The target was endoribonuclease YbeY from Myxococcales.

Target sequence: MTPRIDLAVERTGVLTPARVRALARRVRKAARAMGCIPEEIDGIELRIVDDPRMQELKAAHLGVAEATDVLAFPAGDALPGEEAPGLGEVVLNRDAVARQAVRPGPDGWLDEATSLAIHGVAHLMGHDHHPRQAARRMLACERRGSRAVGLPCVRPYGGQ

Starting binder: MTEEERKKVERFSEALEKALEKNPEYKAFYEKVEAIAKKEPGSASAFTMMSRLVEALKAAGLINPTDEEQRLGIIAWMRNQ

Backbone model:
């Protein structure tokens, strides 16, 4: 996958191409460990946005204008005549990643971004909206992804 | 919501309904989306599938909403589930 970077984020210059490639490599490795097959991994879209864009996306889908750290948009079933649609899109808030990162600097940002992306991918794989038992399976899945890329225990999260 | 916005939502909804009635494969997909949305209000999956359905109908020439009609129409659809 090649992450899509919103223009407003790109203009800051803080997110280098090398860091974007590193994020993509870690997310692919995590997704593989989480049980995604190569076709599913290729069908994951990763998008990096800022606070204002995240507010817009949340307002459009939930009716609440709130900037959150990650959103996942599962593609769902194939449309008539469509080949496999991919798993869907994970949208990361660059600003929220920076605020939440435990370590300063590029490595801290990368770790936090990867953790949030793993959470997003788990949502795409769960096909949405299972009861509390599904949430437990999702957490176990996230832990497999995090372990594969050397990240610590997955945090609890309920954002959509 | 203004009266103009309400009219845009109504035009979108009417066009969508007519297109689905004439196109059973798309209607079957829509029914899956509707079921997901009713089971989980605000579902990101339902939002995404609805958006993809609308884009496919537009690409096939079956509906022709303006960008604003589409935006408002999908938001209203999500809220009414």
């Amino acid at each position: 996958m090649t992450p899509r970077i919103d223009l407003a984020v790109e203009r800051t210059g803080v997110l280098t191409p090398a860091r974007v490639r590193a994020l993509a490599r870690r997310v692919r490795k995590a997704a593989r460990a989480m049980g995604c097959i190569p076709e599913e991994i290729d069908g994951i879209e990763l998008r990096i946005v800022d606070d204002p864009r995240m507010q817009e996306l949340k307002a459009a889908h939930l009716g609440v204008a709130e900037a959150t750290d990650v959103l996942a948009f599962p593609a769902g079933d194939a449309l008539p005549g469509e080949e496999a649609p991919g798993l869907g899109e994970v949208v990361l808030n660059r600003d929220a990643v920076a605020r939440q990162a435990v370590r300063p600097g590029p490595d801290g940002w990368l770790d936090e971004a990867t953790s949030l992306a793993i959470h997003g991918v788990a949502h795409l794989m769960g096909h949405d909206h299972h009861p509390r038992q599904a949430a437990r399976r999702m957490l176990a899945c996230e832990r497999r992804g995090s372990r594969a890329v050397g990240l610590p225990c997955v945090r609890p999260y309920g954002g959509q | 919501m203004t009266e103009e916005e309400r009219k845009k939502v109504e035009r979108f909804s009417e066009a969508l309904e007519k297109a689905l009635e004439k196109n059973p494969e798309y209607k079957a997909f829509y029914e899956k989306v509707e079921a997901i949305a009713k089971k989980e209000p605000g579902s990101a999956s339902a939002f995404t599938m609805m958006s993809r359905l609308v884009e496919a109908l537009k690409a096939a020439g079956l509906i022709n909403p303006t960008d604003e009609e589409q935006r408002l129409g999908i938001i209203a659809w999500m809220r009414n589930q």

All structures and outcomes here were computed; none was measured in an experiment.

## Variant 1

Predicted binding under the binder swaps Phe29Arg + Arg52His + Arg79Asp was severely impaired, and no reliable pose emerged. Phe29 had rested on the target's Asp77–Leu79 loop segment. Arg52 had hydrogen-bonded to the backbone of target Ala75 and Asp77 and formed a salt bridge with Glu82, a reach histidine probably could not match. Arg79 had bonded to the backbone of target Ala59. The starting design remained the template.

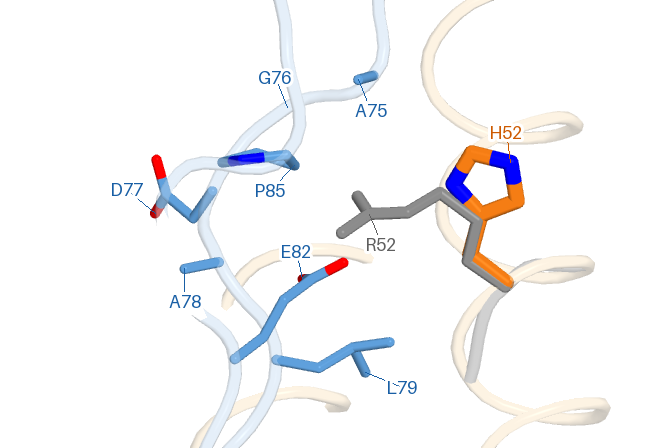
Arg52His laid onto the earlier pose near target Ala75, Asp77 and Glu82, with the old side chain gray, the new one orange and target residues blue. Only one of the repeated predictions is pictured each time, with dashes for its possible hydrogen bonds; a bond that most other predictions lack is treated as absent in the text.

## Variant 2

The computed verdict on Phe29Pro + Arg52Leu + Arg79Leu was far worse binding, with no dependable pose. Leucine could supply neither arginine's side-chain hydrogen bonds, and proline may have distorted binder helix 2 while removing its aromatic contact with the target loop.

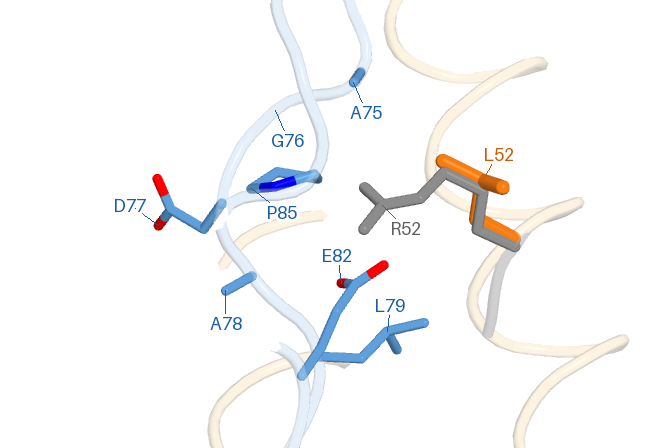
Arg52Leu laid onto the earlier pose beside target Asp77, Leu79 and Glu82.

## Variant 3

Following Glu25Phe + Arg52Leu, the binder was predicted to bind much more weakly and could not be placed with confidence. Glu25 had lain against target Pro80, a plausible partner for a ring. Losing Arg52's polar contacts seemed the likelier cause, though the swaps were not separated.

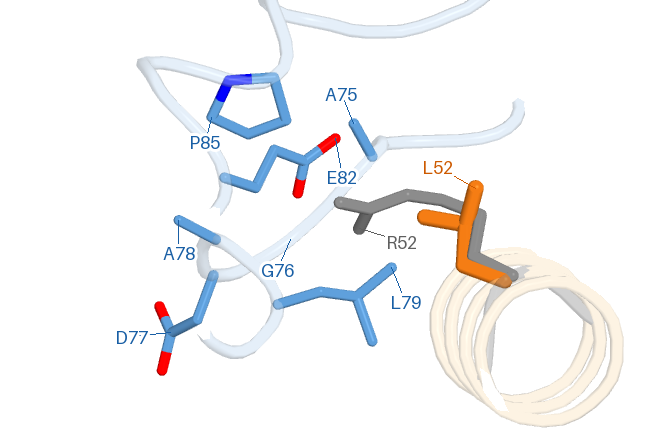
Arg52Leu superimposed on the earlier pose near target Ala75, Asp77 and Glu82.

## Variant 4

Modelled binding under Phe29Val + Phe47Trp was heavily impaired, leaving the pose uncertain. Valine offered the target loop less surface than Phe29 had. Phe47, on binder helix 3, had nestled against target Ala60, His61 and Phe73, where tryptophan may have been too bulky.

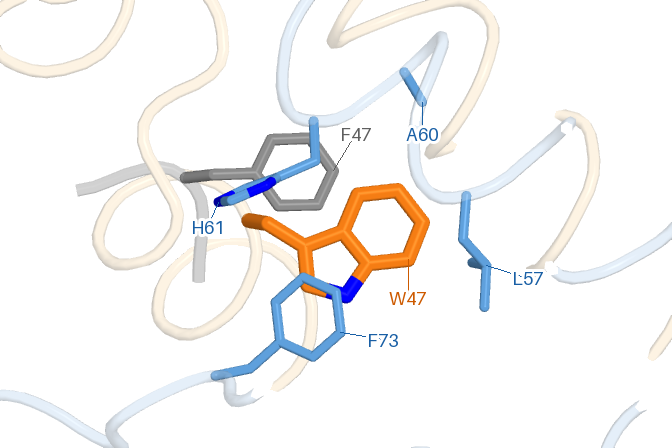
Phe47Trp with target Leu57, Ala60, His61 and Phe73.

## Variant 5

For Tyr26Phe + Ser45Thr, the predicted verdict was improved binding. Binder Phe26 kept tyrosine's contact with target Pro80, so the hydroxyl appeared dispensable. Ser45 had sat against target Pro74, whereas Thr45 only grazed Pro74 and Gly76. These contacts did not explain the gain. This variant became the template.

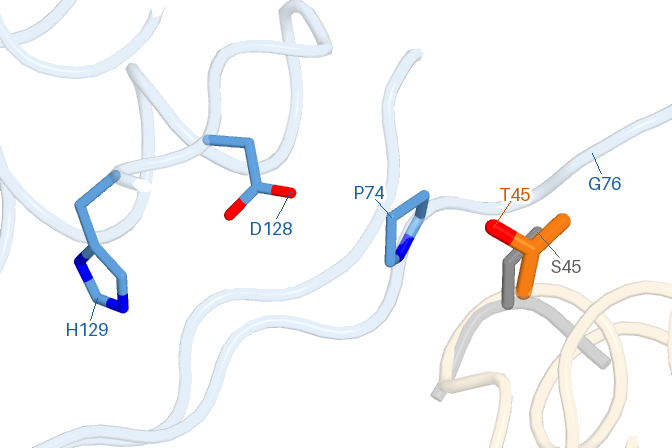
Ser45Thr near target Pro74 and Gly76.

## Variant 6

With Phe29Tyr + Phe47Leu + Met49Ala, expected binding was far weaker, and no convincing pose was found. Tyrosine kept a ring at binder position 29, but leucine removed the one facing target His61 and Phe73. Alanine gave up the side chain that had covered target Gly76 and Asp77. Thinner packing along binder helix 3 was a plausible cause.

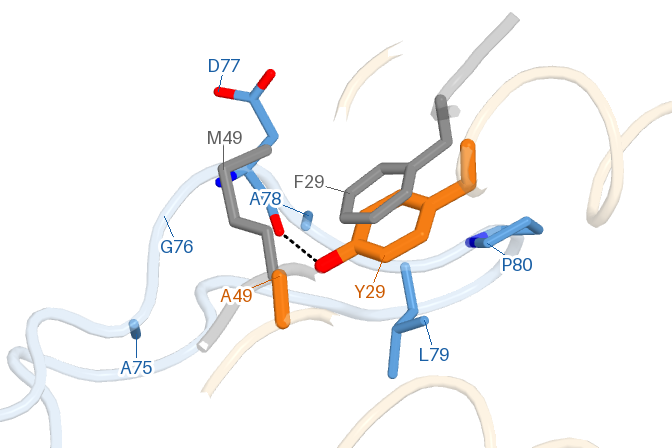
Phe29Tyr and Met49Ala along the target loop from Ala75 to Pro80.

## Variant 7

Predicted binding under Glu25Met + Arg52His was badly impaired, with no trustworthy placement. Methionine could in principle have replaced Glu25 against target Pro80. Histidine, shorter than arginine and mostly uncharged, was poorly suited to bridging the target's loop backbone and Glu82.

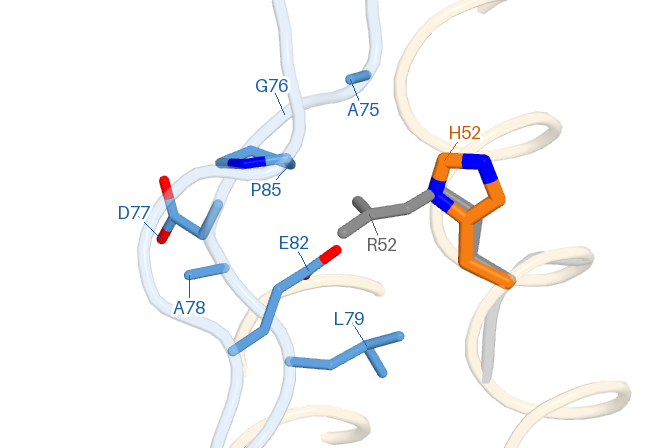
Arg52His laid onto the earlier pose by target Ala75, Asp77 and Glu82.

## Variant 8

The modelled verdict on Ser43His + Ala44Gly + Ile75Tyr was much worse binding. His43 lost serine's faint touch on target His61. Gly44 lost alanine's backbone hydrogen bond to that residue and merely brushed target Phe73 and Pro74.

On binder helix 4, Tyr75 extended isoleucine's contact with target Ala60 to Glu56 and Leu57. Binder Phe47 shifted from target Ala60 to Leu57, and binder Arg71 paired with target Glu56. These additions evidently did not compensate, perhaps because glycine loosened the start of helix 3.

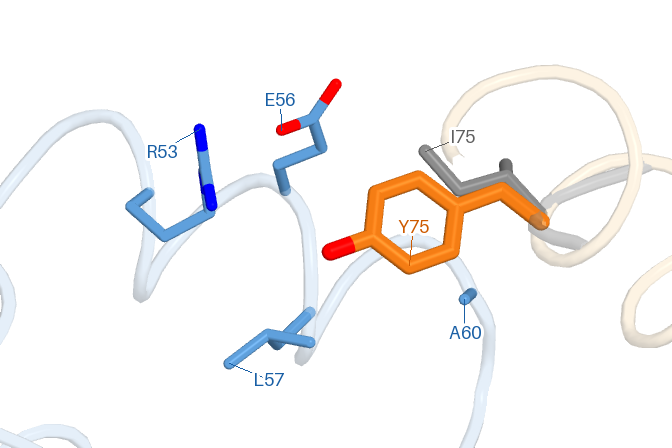
Ile75Tyr near target Glu56, Leu57 and Ala60, with the old binder laid onto the new pose.

## Variant 9

After Leu53Tyr + Ala56Val, the binder was expected to bind far more weakly, and its position was unresolved. Both original residues had touched target Leu79. The larger replacements may have crowded that leucine, and branched valine also suits a helix less well than alanine.

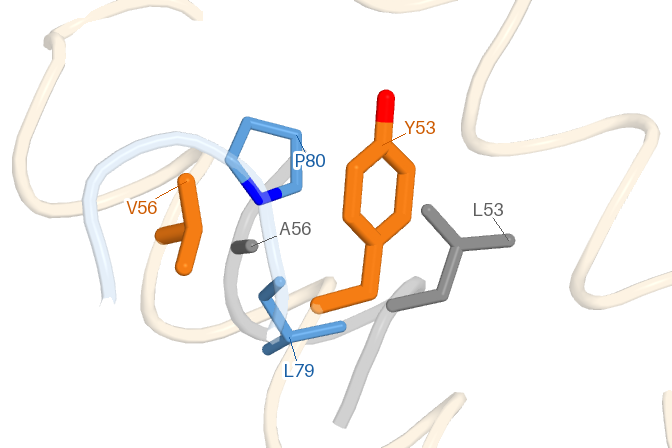
Ala56Val and Leu53Tyr beside target Leu79 and Pro80.

## Variant 10

Computed binding under Arg52Leu + Met78Gln + Arg79Leu was greatly impaired, without a credible pose. In the template, Met78 had only skimmed target Ala60 and His61, and Arg79 had no lasting contact. That pointed to the loss of Arg52's hydrogen bonds and salt bridge, without proving it.

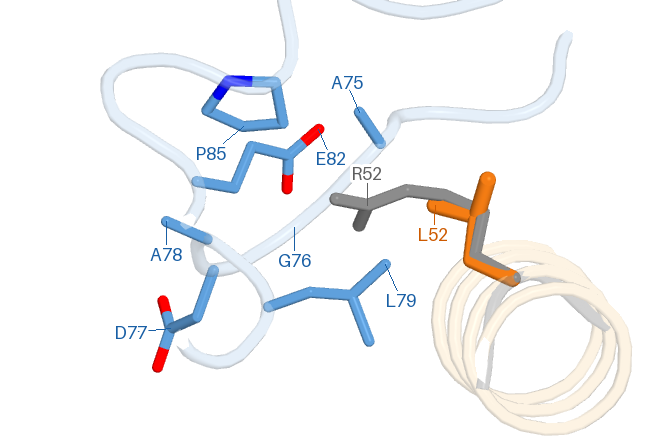
Arg52Leu placed on the earlier pose near target Asp77, Leu79 and Glu82.

## Variant 11

For Glu25Lys + Ala44Gln + Ala56Arg, the predicted verdict was worse binding. Lys25 still met target Pro80. Gln44 traded alanine's backbone bond to target His61 for packing on His61 and Phe73 and a bond to the Ala72 backbone. Arg56 stayed on target Leu79 and added a bond to the Pro80 backbone. The contacts gave no clear reason for the decline, and the template stood.

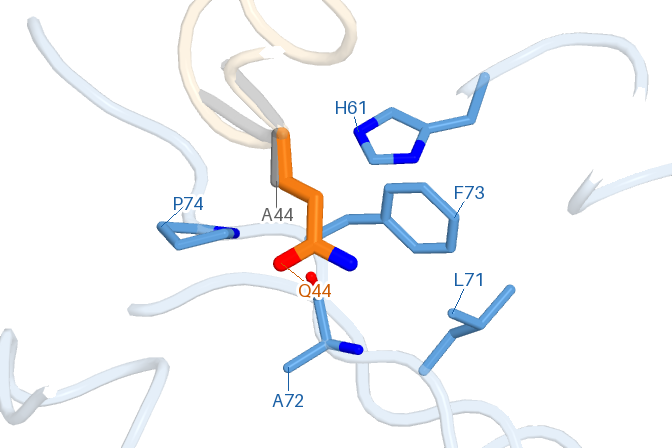
Ala44Gln with target His61, Ala72 and Phe73.

## Variant 12

Following Lys32Tyr + Arg52Lys + Ala56Val, modelled binding was far weaker, and no firm pose remained. Tyrosine could not keep Lys32's salt bridge with target Asp77. Lysine preserved the charge at binder position 52 but lacked arginine's broad, flat hydrogen-bonding group. Valine again added bulk beside target Leu79.

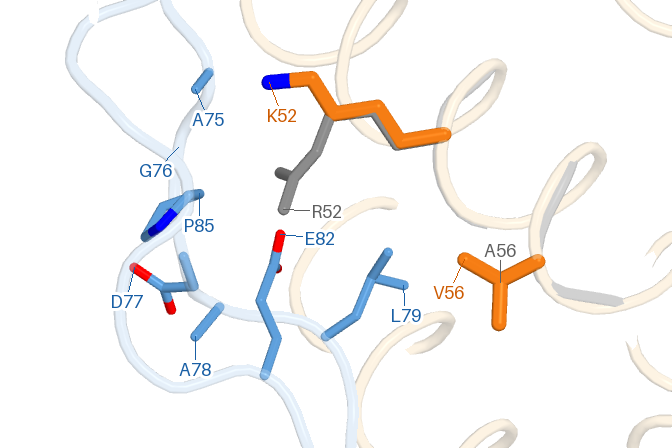
Arg52Lys and Ala56Val laid onto the earlier pose near target Asp77, Leu79 and Glu82.

## Variant 13

Predicted binding under Ala44Phe + Phe47Leu + Arg52Lys was sharply impaired, with the pose left in doubt. The swaps put a large ring where alanine had bonded to target His61, removed the ring facing target Phe73, and shortened the side chain reaching target Glu82. Both the helix and loop patches of the target may have lost their fit.

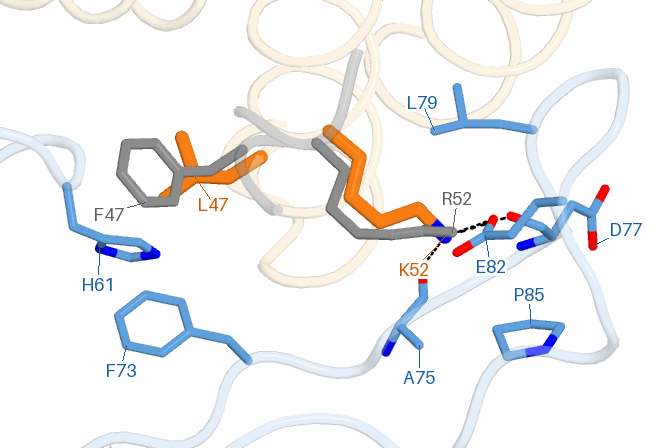
Arg52Lys and Phe47Leu with target His61, Phe73, Asp77 and Glu82.

## Variant 14

The computed verdict on Thr45Val + Phe47Met + Ile75Ala was far worse binding. Val45 sat more firmly on target Pro74 than threonine had. However, Met47 kept only target His61, losing Ala60 and Phe73, and binder Ala75 fell short of target Ala60. Binder Gly42 also lost its backbone bond to target His61. Together, these losses suggested a weakened hold on the target helix.

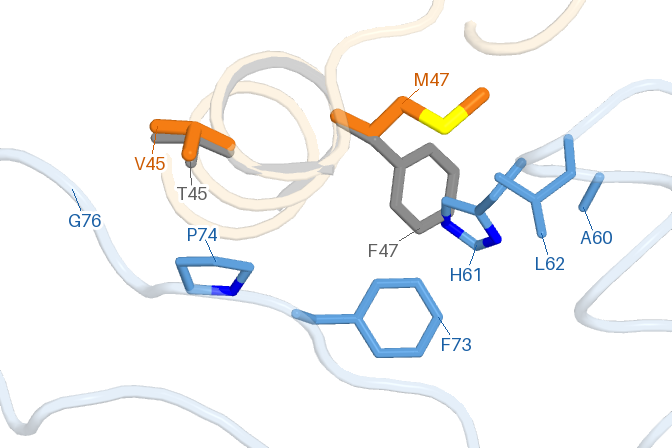
Phe47Met and Thr45Val near target Ala60, His61, Phe73 and Pro74.

## Variant 15

With Ser13Asn + Ser51Thr + Leu62Lys, the binder was predicted to bind more strongly. None of these binder positions had a steady target contact before or after, and binder Leu53 lost its packing on target Leu79. The contacts left the gain unexplained, though an effect on the binder's own fold was possible. This variant became the template.

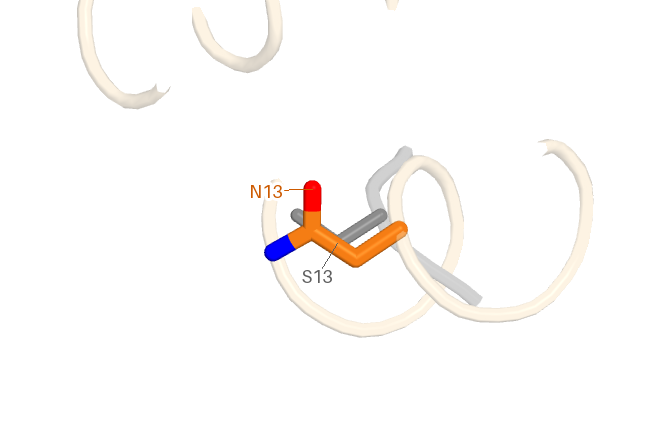
Ser13Asn, with no target residue close enough to be drawn.

## Variant 16

Modelled binding under Phe29Tyr + Thr48Phe + Met78Tyr was impaired. Tyr29 retained the packing along target Asp77–Pro80 and added a bond to the Asp77 backbone. Phe48 kept threonine's contact with target Phe73, left Pro74, and reached Ala75, Gly88 and Glu89. Tyr78 turned a glancing contact into packing on target Ala60, His61 and Leu62.

Elsewhere, binder Arg71 gained target Arg53 and Glu56, and binder Phe47 moved from target Ala60 to Leu57. Binder Gly42 and Ala44 both lost their backbone bonds to target His61, so the larger rings may have displaced the start of helix 3. The swaps were not kept.

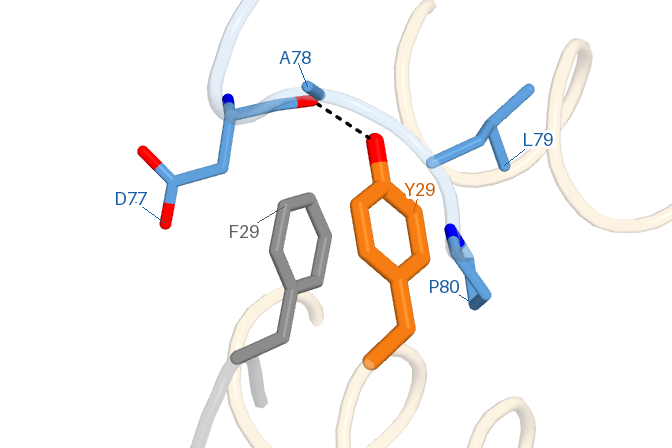
Phe29Tyr against target Asp77, Ala78, Leu79 and Pro80.

## Variant 17

For the binder swaps Thr48Gly + Glu55Arg + Ala60Met, the predicted verdict was improved binding. Gly48 only brushed target Phe73 and Pro74, where threonine had packed. Glu55 had made no steady contact, but Arg55 formed a salt bridge with target Glu89 and lay against Arg4, despite the like charges of target Arg4 and Arg47. Binder position 60 stayed out of contact.

Binder Leu53 regained target Leu79, while binder Phe47 exchanged target Ala60 and His61 for Leu57. Binder Ala44 lost its bond to target His61, and binder Arg71 neared the like-charged target Arg53. The new salt bridge may have helped, but no swap was tested alone. All three were kept.

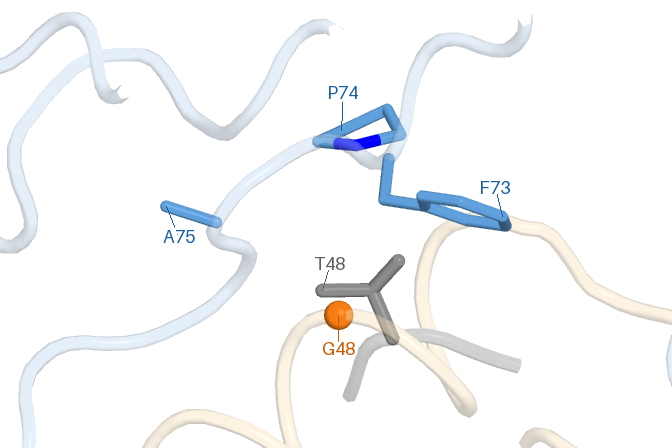
Thr48Gly beside target Phe73, Pro74 and Ala75.

## The resulting design

Variant 17 was the best overall, combining its swaps with those of variants 5 and 15. Its predicted binding was far better than the starting design's, and its interface was modelled with confidence.

Final binder: MTEEERKKVERFNEALEKALEKNPEFKAFYEKVEAIAKKEPGSATAFGMMTRLVRALKAMGKINPTDEEQRLGIIAWMRNQ

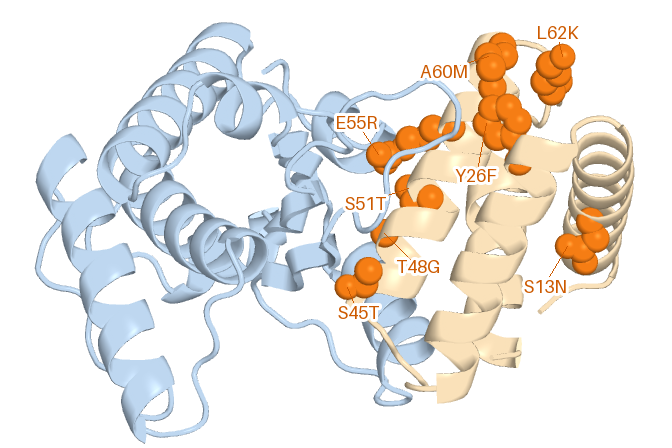
The whole final complex, with the target pale blue, the binder pale orange and side chains that differ from the start shown as orange spheres.

## What the predictions favored

At the target's Ala75–Glu82 loop, the predictions favored arginine at binder position 52, bonding to the backbone and pairing with target Glu82. Every variant with histidine, leucine or lysine there lost a reliable pose, although each carried other swaps. Around it, binder Phe26, Phe29, Met49 and Leu53 supplied nonpolar packing, and Lys32 paired with target Asp77.

At target Phe73 and the Glu56–His61 helix, they favored phenylalanine at binder position 47, supported by Ile75, with small residues at 44 and 48. All three improved designs kept binder Gly42's backbone bond to target His61. Binder Arg55 and Arg71 offered positive partners for target Glu89 and Glu56, though both also sat near target arginines.

The combinations to avoid were those that replaced binder Arg52 or Phe47, removed the ring at 29, or added bulk at 44, 48, 53 or 56. Extra contacts alone did not ensure better predicted binding, and because swaps always came in groups, these preferences remained inferences.